Engineer: We have a nanobody against a TetR family transcriptional regulator, each numbered sequentially along its chain.

Target: MARPRQFDEERAVDAAMRAFWLAGYEATSTQALCEATGLGRSSIYNTFTSKHDLFERALRRYMTAKNATTFELLDSDLDAKAKMRALLWQVVDAPEADPLGCLVVNSMVELAPHDPEVAATLREDQRRRLAALRDALESGRRAGEIDDRKSADELAHFMNATIAGMRVAARGGASRAALAAIAGTALDAL

Starting nanobody: QVQLVESGGGLVQAGGSLRLSCAASGYTLNIITIGWFRQAPGKEREGVAAMIVYTGKELYADSVKGRFTISRDKGKNTVYLQMDSLKPEDTATYYCAALYFGGGGGLKEQWGQGTQVTVSS

Computed backbone of the complex, before any changes:
Amino acid sequence: MARPRQFDEERAVDAAMRAFWLAGYEATSTQALCEATGLGRSSIYNTFTSKHDLFERALRRYMTAKNATTFELLDSDLDAKAKMRALLWQVVDAPEADPLGCLVVNSMVELAPHDPEVAATLREDQRRRLAALRDALESGRRAGEIDDRKSADELAHFMNATIAGMRVAARGGASRAALAAIAGTALDAL
Amino acid sequence: QVQLVESGGGLVQAGGSLRLSCAASGYTLNIITIGWFRQAPGKEREGVAAMIVYTGKELYADSVKGRFTISRDKGKNTVYLQMDSLKPEDTATYYCAALYFGGGGGLKEQWGQGTQVTVSS
């Protein structure tokens, strides 16, 4: 039997996710995936079909896990500004040893222009994230917690783009002070 | 950063039970996968049980299926390993390990210090 046990399969997805996060999609060879997962090449292909299918599975695991923590925060009892502050400060407070950024943002830059399947996966993830942001901001607008001169949809797009831009800036070496200045400016716009 | 602290190890007779705990602190909302590994003297570390946190999916090594149960306290990042029908072969140092997000979206792995389980015949 060439297919690994379910425990080993799911561990392999975790290992692949880290390998793709470290090196990107194109630079991660099948041999590098064998080394990271501890699986032979035939086991990878029998279990996951291709490097691309393994990447999609790893990307979806990353997205689902990250969305769960984001949605839990956005559904919390914090007021809307506190929720947005928490999201912004996740990037500001990231330790310097986290310089490779976010697999979602990195994949958007690397793959979305020329990989229709990954682009569709990223687009659906963005739609879900924007909807969660919009709902939290609309609740805050109704409660008088944030400025109502902009729609919740406009503010959700602004927040999403700002956070993504901060992650790119951090990957490019932006200081904590610069990231905090961006985050503070974003909060003032609410 | 996540810190993991195991407890609940000890000496038990074959056929007995133990319950291990792994308390996670720090960025506890950011855990992707958390689980248990074990290493007996002279052997390689092996996976025992794990949970994909955001779905609750439970994973077991074949050697412990039906005897061990992983669980998580709802709304908390404390993971338990209920070990029933223990055998001398289960004697090992048991480690909790987690894959989690750093603040910037980076992927990090953390291991606990380990807790000893000894099953006497």

How does it sit?

Analyst: All structures and binding effects here are computed, not measured. CDR3 places Leu107 against the target's Met17, Arg18, Trp21 and Tyr62, and Phe101 against its Tyr62, Ala65 and Lys66, with a run of glycines between them. In CDR2, Lys57 forms a salt bridge with target Glu10, while CDR1's Thr33 hydrogen-bonds to target Asp14.

Engineer: What happens with Asn30 to Ser, Leu59 to Gly and Gly106 to Val?

Analyst: Predicted affinity is far lower, with no reliable docking. Glycine removes the CDR2 side chain covering target Gln6, Phe7 and Glu10. Valine may also strain CDR3 where Gly106's backbone bonds to target Asp98 and Gly101.

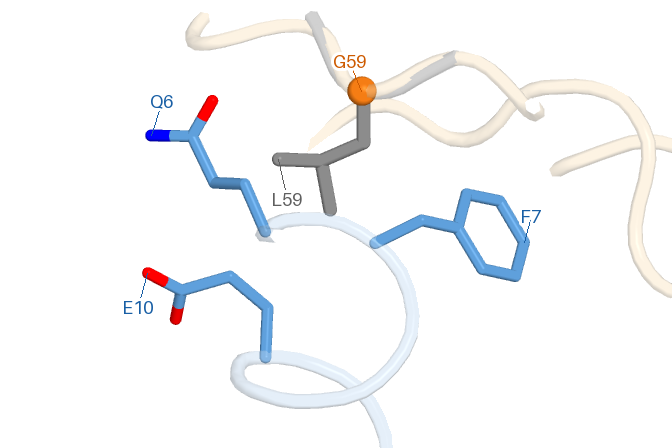
Leu59 to Gly, overlaid on the earlier pose near target Gln6, Phe7 and Glu10, with the old side chain gray, the new orange and target residues blue. In every panel, a dashed line is a polar contact in that particular model; the text counts only contacts that most of the models share.

Engineer: And Leu59 to His, Leu99 to Asn, Gly104 to Trp and Gly105 to Tyr?

Analyst: That scores far below the current lead, and its placement is uncertain. Two contacting leucines become more polar, and bulky rings enter CDR3 where Gly105's backbone bonds to target Tyr62. Any of these could be responsible.

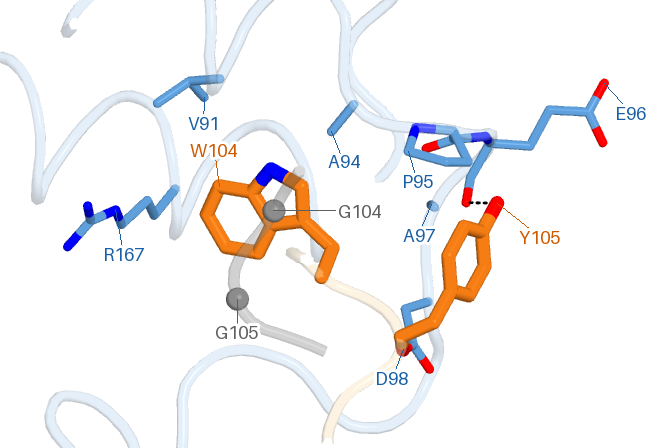
Gly104 to Trp and Gly105 to Tyr near target Val91, Ala94, Asp98 and Arg167.

Engineer: How about Ile52 to Val, Leu59 to Pro, Leu99 to Ile and Gly103 to Tyr?

Analyst: It underperforms badly in silico, without a dependable pose. Valine shortens the side chain touching target Glu10, and proline may distort the strand beside target Phe7. Tyrosine adds bulk where Gly103 only skims target Ala94 and Pro95.

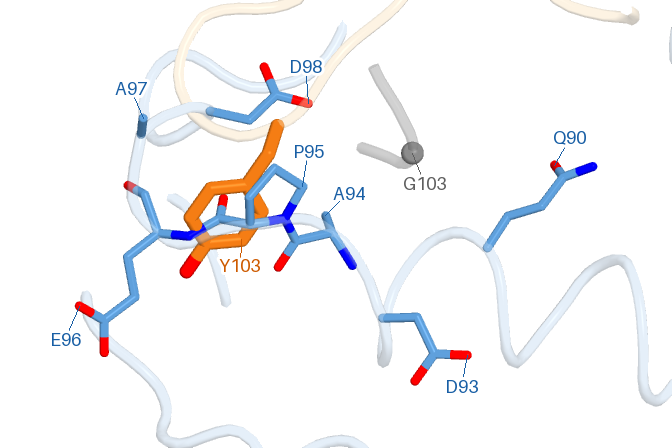
Gly103 to Tyr, overlaid on the earlier pose near target Ala94, Pro95 and Asp98.

Engineer: What of Leu99 to Gln, Gly103 to Pro and Gly106 to Val?

Analyst: The design ranks far worse and finds no convincing fit. Proline and valine allow fewer backbone shapes than glycine, so CDR3 may struggle to bend past target Asp98. The glutamine, replacing a contact with target Asp14, could also matter.

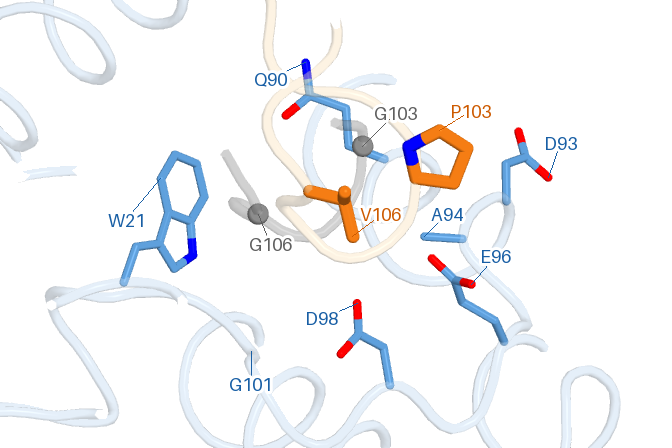
Gly103 to Pro and Gly106 to Val near target Trp21, Ala94, Asp98 and Gly101.

Engineer: Leu99 to Phe alone?

Analyst: In this background it is predicted to diminish binding sharply. Leu99, in CDR3, rests against target Asp14. The ring is larger and stiffer, but with the new pose unresolved, the contacts don't explain the loss.

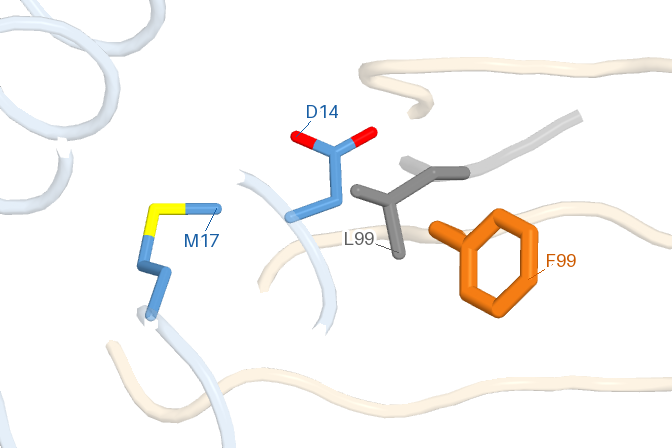
Leu99 to Phe near target Asp14 and Met17.

Engineer: Take Tyr27 to Leu, Ile52 to Gly, Gly102 to Ala and Gly103 to Ser.

Analyst: They score far below the current lead, leaving the docking in doubt. Tyr27 has no stable target contact to lose. Stripping Ile52's side chain from target Glu10 is a plausible cost, as is altering the CDR3 turn near target Asp98.

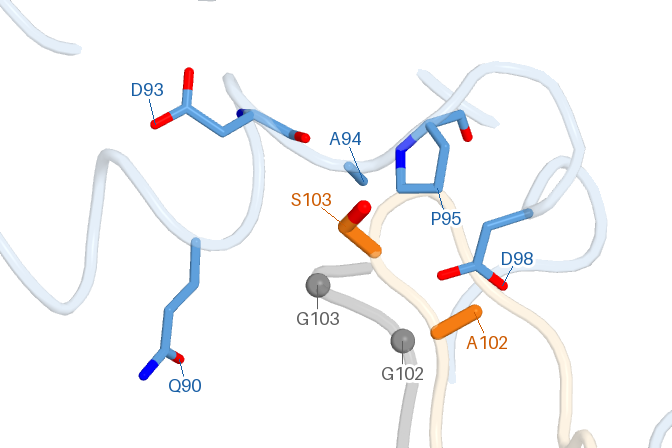
Gly102 to Ala and Gly103 to Ser, overlaid on the earlier pose near target Ala94, Pro95 and Asp98.

Engineer: What about Asn30 to His, Thr33 to Asn and Gly104 to Lys?

Analyst: Predicted affinity is much lower, and no trustworthy complex emerges. Asparagine may not reproduce Thr33's hydrogen bond to target Asp14. Lysine puts a positive charge near target Arg167, which could repel it.

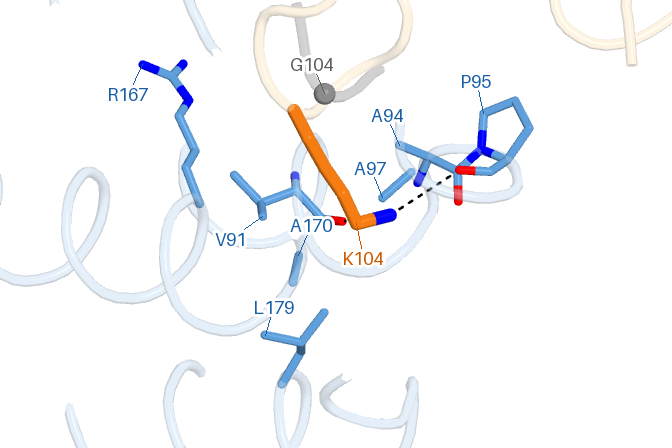
Gly104 to Lys near target Val91, Ala94 and Arg167.

Engineer: And Gly103 to Arg by itself?

Analyst: It ranks far worse, with no settled binding mode. Gly103 lies lightly against target Gln90, Val91, Ala94, Pro95, Asp98 and Arg167. Although arginine could pair with the aspartate, I infer that this spot needs glycine's small size or flexibility.

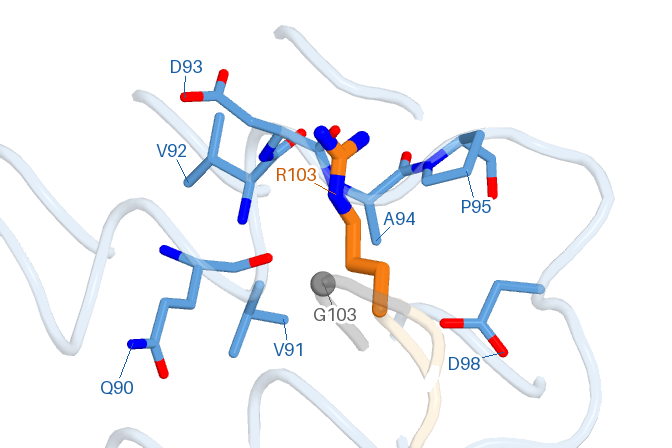
Gly103 to Arg, overlaid on the earlier pose near target Gln90, Ala94 and Asp98.

Engineer: How does Leu99 to Tyr do?

Analyst: It underperforms heavily in silico. Tyrosine offers a hydroxyl near leucine's partner, target Asp14, but no credible pose shows it being used. Like phenylalanine, it is unfavorable as a lone change to the starting design, for unclear reasons.

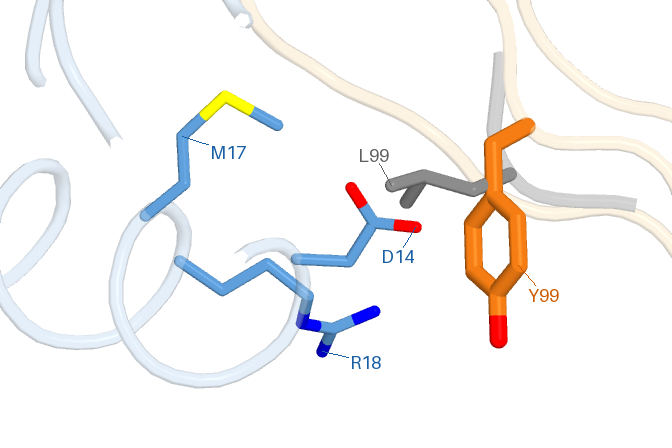
Leu99 to Tyr near target Asp14, Met17 and Arg18.

Engineer: Consider Tyr54 to Phe, Leu59 to Ser and Gly102 to Lys.

Analyst: Together they are predicted to diminish binding greatly, and the orientation becomes unreliable. Phenylalanine keeps the ring that meets target Arg61, Thr64 and Ala65. Serine surrenders hydrophobic surface against target Phe7, a reasonable suspect, though neither other substitution is cleared.

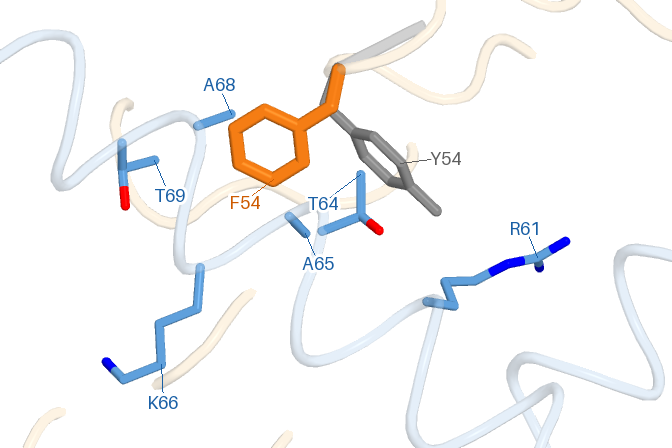
Tyr54 to Phe, overlaid on the earlier pose near target Arg61, Thr64 and Ala65.

Engineer: What about Thr33 to Tyr, Phe101 to Leu, Gly103 to Ser and Leu107 to Gln?

Analyst: That scores far below the current lead, with no clear placement. Phe101 and Leu107 both touch target Tyr62. Shrinking one and making the other polar probably weakens this hydrophobic cluster, while tyrosine endangers the bond to target Asp14.

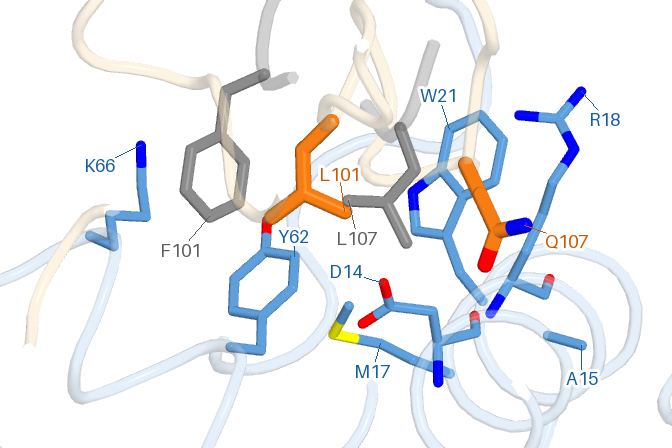
Phe101 to Leu and Leu107 to Gln, overlaid on the earlier pose near target Met17, Trp21 and Tyr62.

Engineer: And Ala50 to Pro, Leu59 to Phe and Phe101 to Ser?

Analyst: The design ranks much worse, and its pose is doubtful. Ala50 and Leu59 share target Phe7, and proline and a larger ring may disrupt that fit. Serine cannot cover target Tyr62, Ala65 and Lys66 as phenylalanine does.

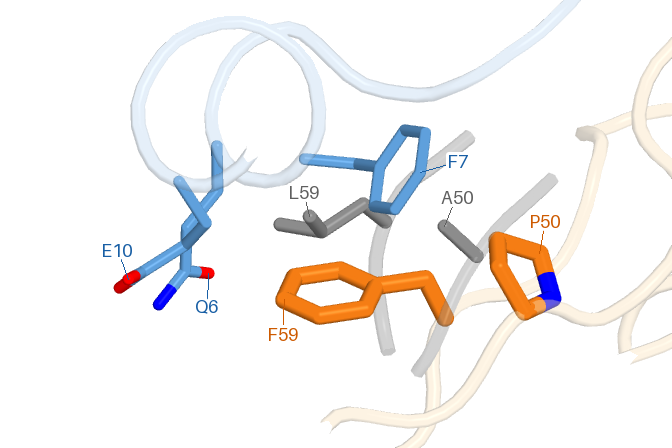
Ala50 to Pro and Leu59 to Phe near target Gln6, Phe7 and Glu10.

Engineer: What does Gly105 to Asp do?

Analyst: Predicted affinity is higher, making this the current lead. Aspartate keeps glycine's backbone bond to target Tyr62, adds one to target Asp98 and forms salt bridges with target Lys66 and Arg167. It also nestles against the target's Gly101 and Cys102, while the binder's Gly104 gains a backbone bond to Lys66. Matching a negative charge to this positive site probably explains the gain.

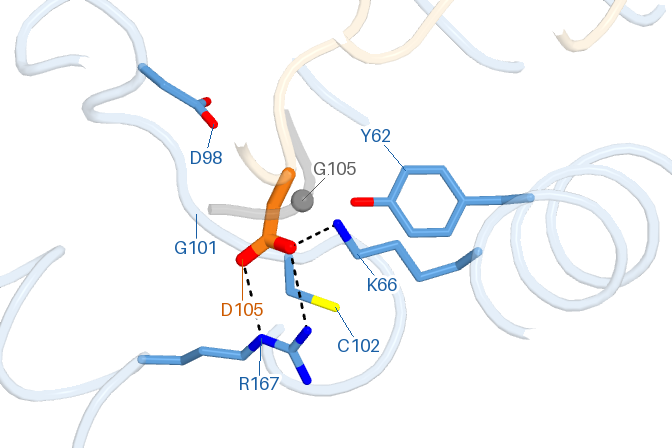
Gly105 to Asp among target Tyr62, Lys66, Asp98 and Arg167.

Engineer: From there, Leu29 to Tyr, Leu99 to Phe, Gly102 to Thr and Leu107 to Val?

Analyst: This outperforms the current lead in silico, so all four carry forward. Tyr29 gives CDR1 a new contact with target Thr69. Phe99 reaches beyond target Asp14 to Met17 and Arg18, Val107 retains leucine's contacts, and Thr102, like glycine, just brushes target Pro95. The binder's Glu109 gains a salt bridge with target Arg11, while its Ile32 loses Met17.

Phe99 is unfavorable alone in the starting design, so context matters. Perhaps the smaller Val107 makes room for it, but no design isolates that pairing.

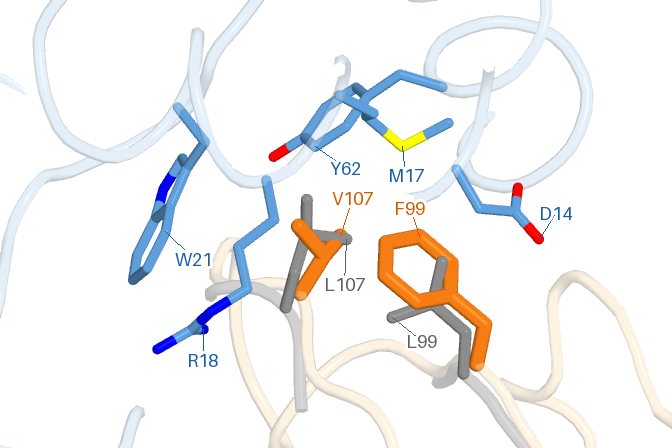
Leu99 to Phe and Leu107 to Val near target Asp14, Met17, Arg18 and Trp21.

Engineer: How about Tyr29 to Trp, Leu59 to Pro and Phe101 to Leu?

Analyst: It scores far below the current lead and lacks a believable pose. The substitutions alter contacts with target Thr69, Phe7 and Tyr62, respectively. The proline and leucine also appear in earlier losing designs, but never alone.

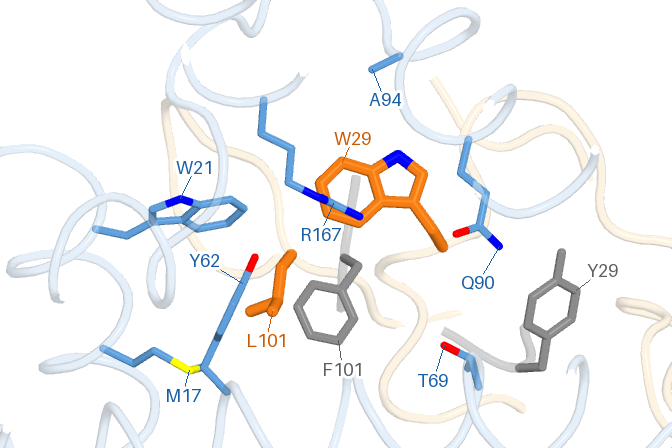
Tyr29 to Trp and Phe101 to Leu near target Trp21, Tyr62 and Thr69.

Engineer: And just Thr102 to Ile?

Analyst: That is predicted to diminish binding severely, with the docking left uncertain. Threonine's faint contact with target Pro95 doesn't explain this. Both side chains are branched, so the lost hydroxyl or added bulk may matter.

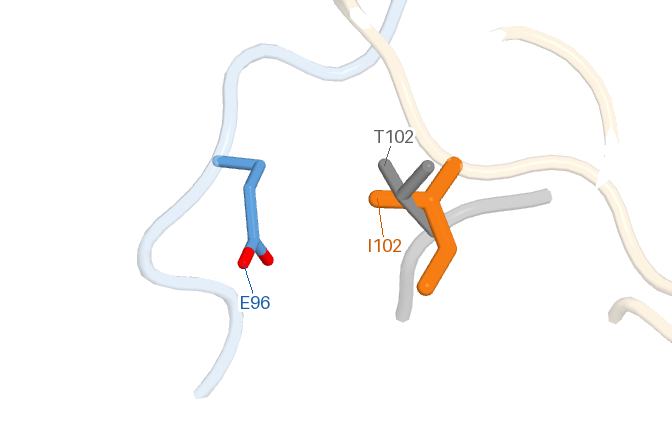
Thr102 to Ile near target Glu96.

Engineer: What about Lys57 to Tyr, Leu59 to Phe and Phe101 to Tyr?

Analyst: The design ranks far worse and has no secure placement. Replacing Lys57 removes the charge pairing with target Glu10. A ring beside target Phe7 and a hydroxyl near target Tyr62 could add to the cost.

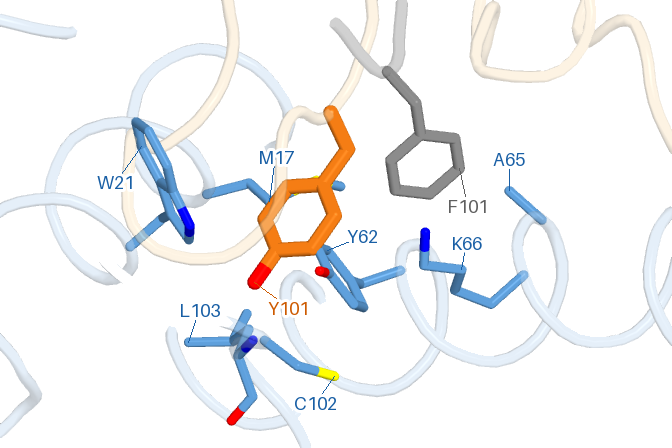
Phe101 to Tyr, overlaid on the earlier pose near target Tyr62, Ala65 and Lys66.

Engineer: And Val53 to Ile, Thr55 to Asp and Gly104 to Ile?

Analyst: Predicted affinity is higher, and this becomes the current lead. Ile104 keeps glycine's backbone bond to target Lys66, adds one to target Asp98 and lies against target Gln90, Val91 and Ala94. In CDR2, neither Ile53 nor Asp55 makes steady contact, but Tyr54 shifts from target Ala68 toward Arg61 and Thr64. Ile104's new packing is the likeliest contributor, though it isn't tested alone.

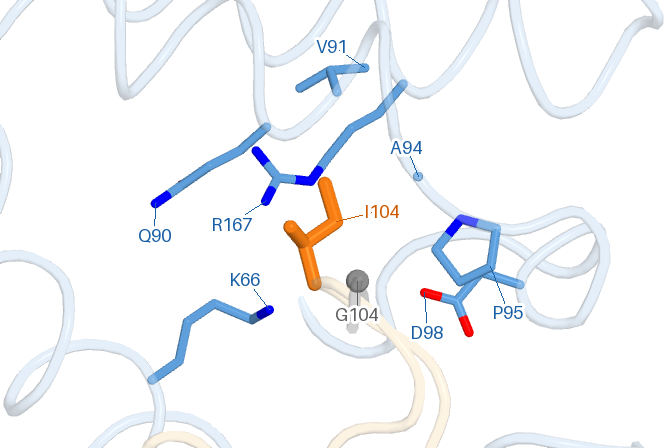
Gly104 to Ile near target Lys66, Gln90, Val91, Ala94 and Asp98.

Engineer: Which design is best overall?

Analyst: That last one, which ranks far better than the start and has a confidently predicted interface. It carries Tyr29, Ile53, Asp55, Phe99, Thr102, Ile104, Asp105 and Val107.

Final nanobody: QVQLVESGGGLVQAGGSLRLSCAASGYTYNIITIGWFRQAPGKEREGVAAMIIYDGKELYADSVKGRFTISRDKGKNTVYLQMDSLKPEDTATYYCAAFYFTGIDGVKEQWGQGTQVTVSS

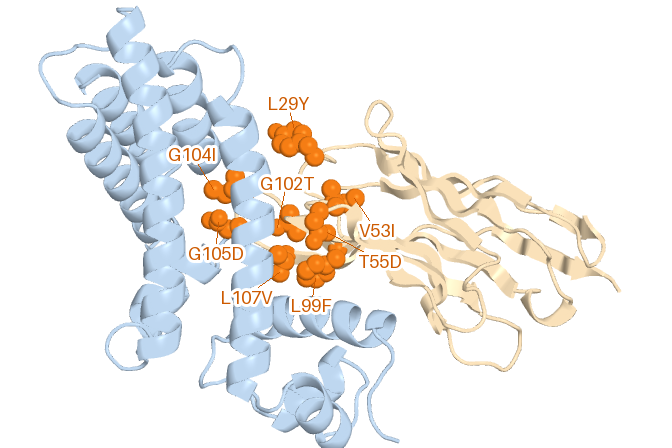
The final complex, with the target pale blue, the binder pale orange and side chains that differ from the start as orange spheres.

Engineer: So what does this target want?

Analyst: The predictions favor a CDR3 with acidic Asp105 between target Lys66 and Arg167, the only gain traced to a single substitution. They also favor nonpolar side chains around it: Ile104 against target Val91 and Ala94, Phe101 against Tyr62, and Phe99 with Val107 along Met17 and Arg18. In the final model, Thr102 and the loop's backbone hydrogen-bond to target Asp98.

Elsewhere, the favored designs keep Ala50 and Leu59 on target Phe7, Tyr54 against Arg61, Thr33 bonded to Asp14, and Lys57 and Glu109 paired with target Glu10 and Arg11.

The predictions argue against Arg103, Ile102, and an aromatic at 99 without accompanying changes. Every design replacing the binder's Leu59, Phe101, Gly103 or Gly106 also ranks far worse, so these are best kept, although that evidence comes mostly from combined substitutions.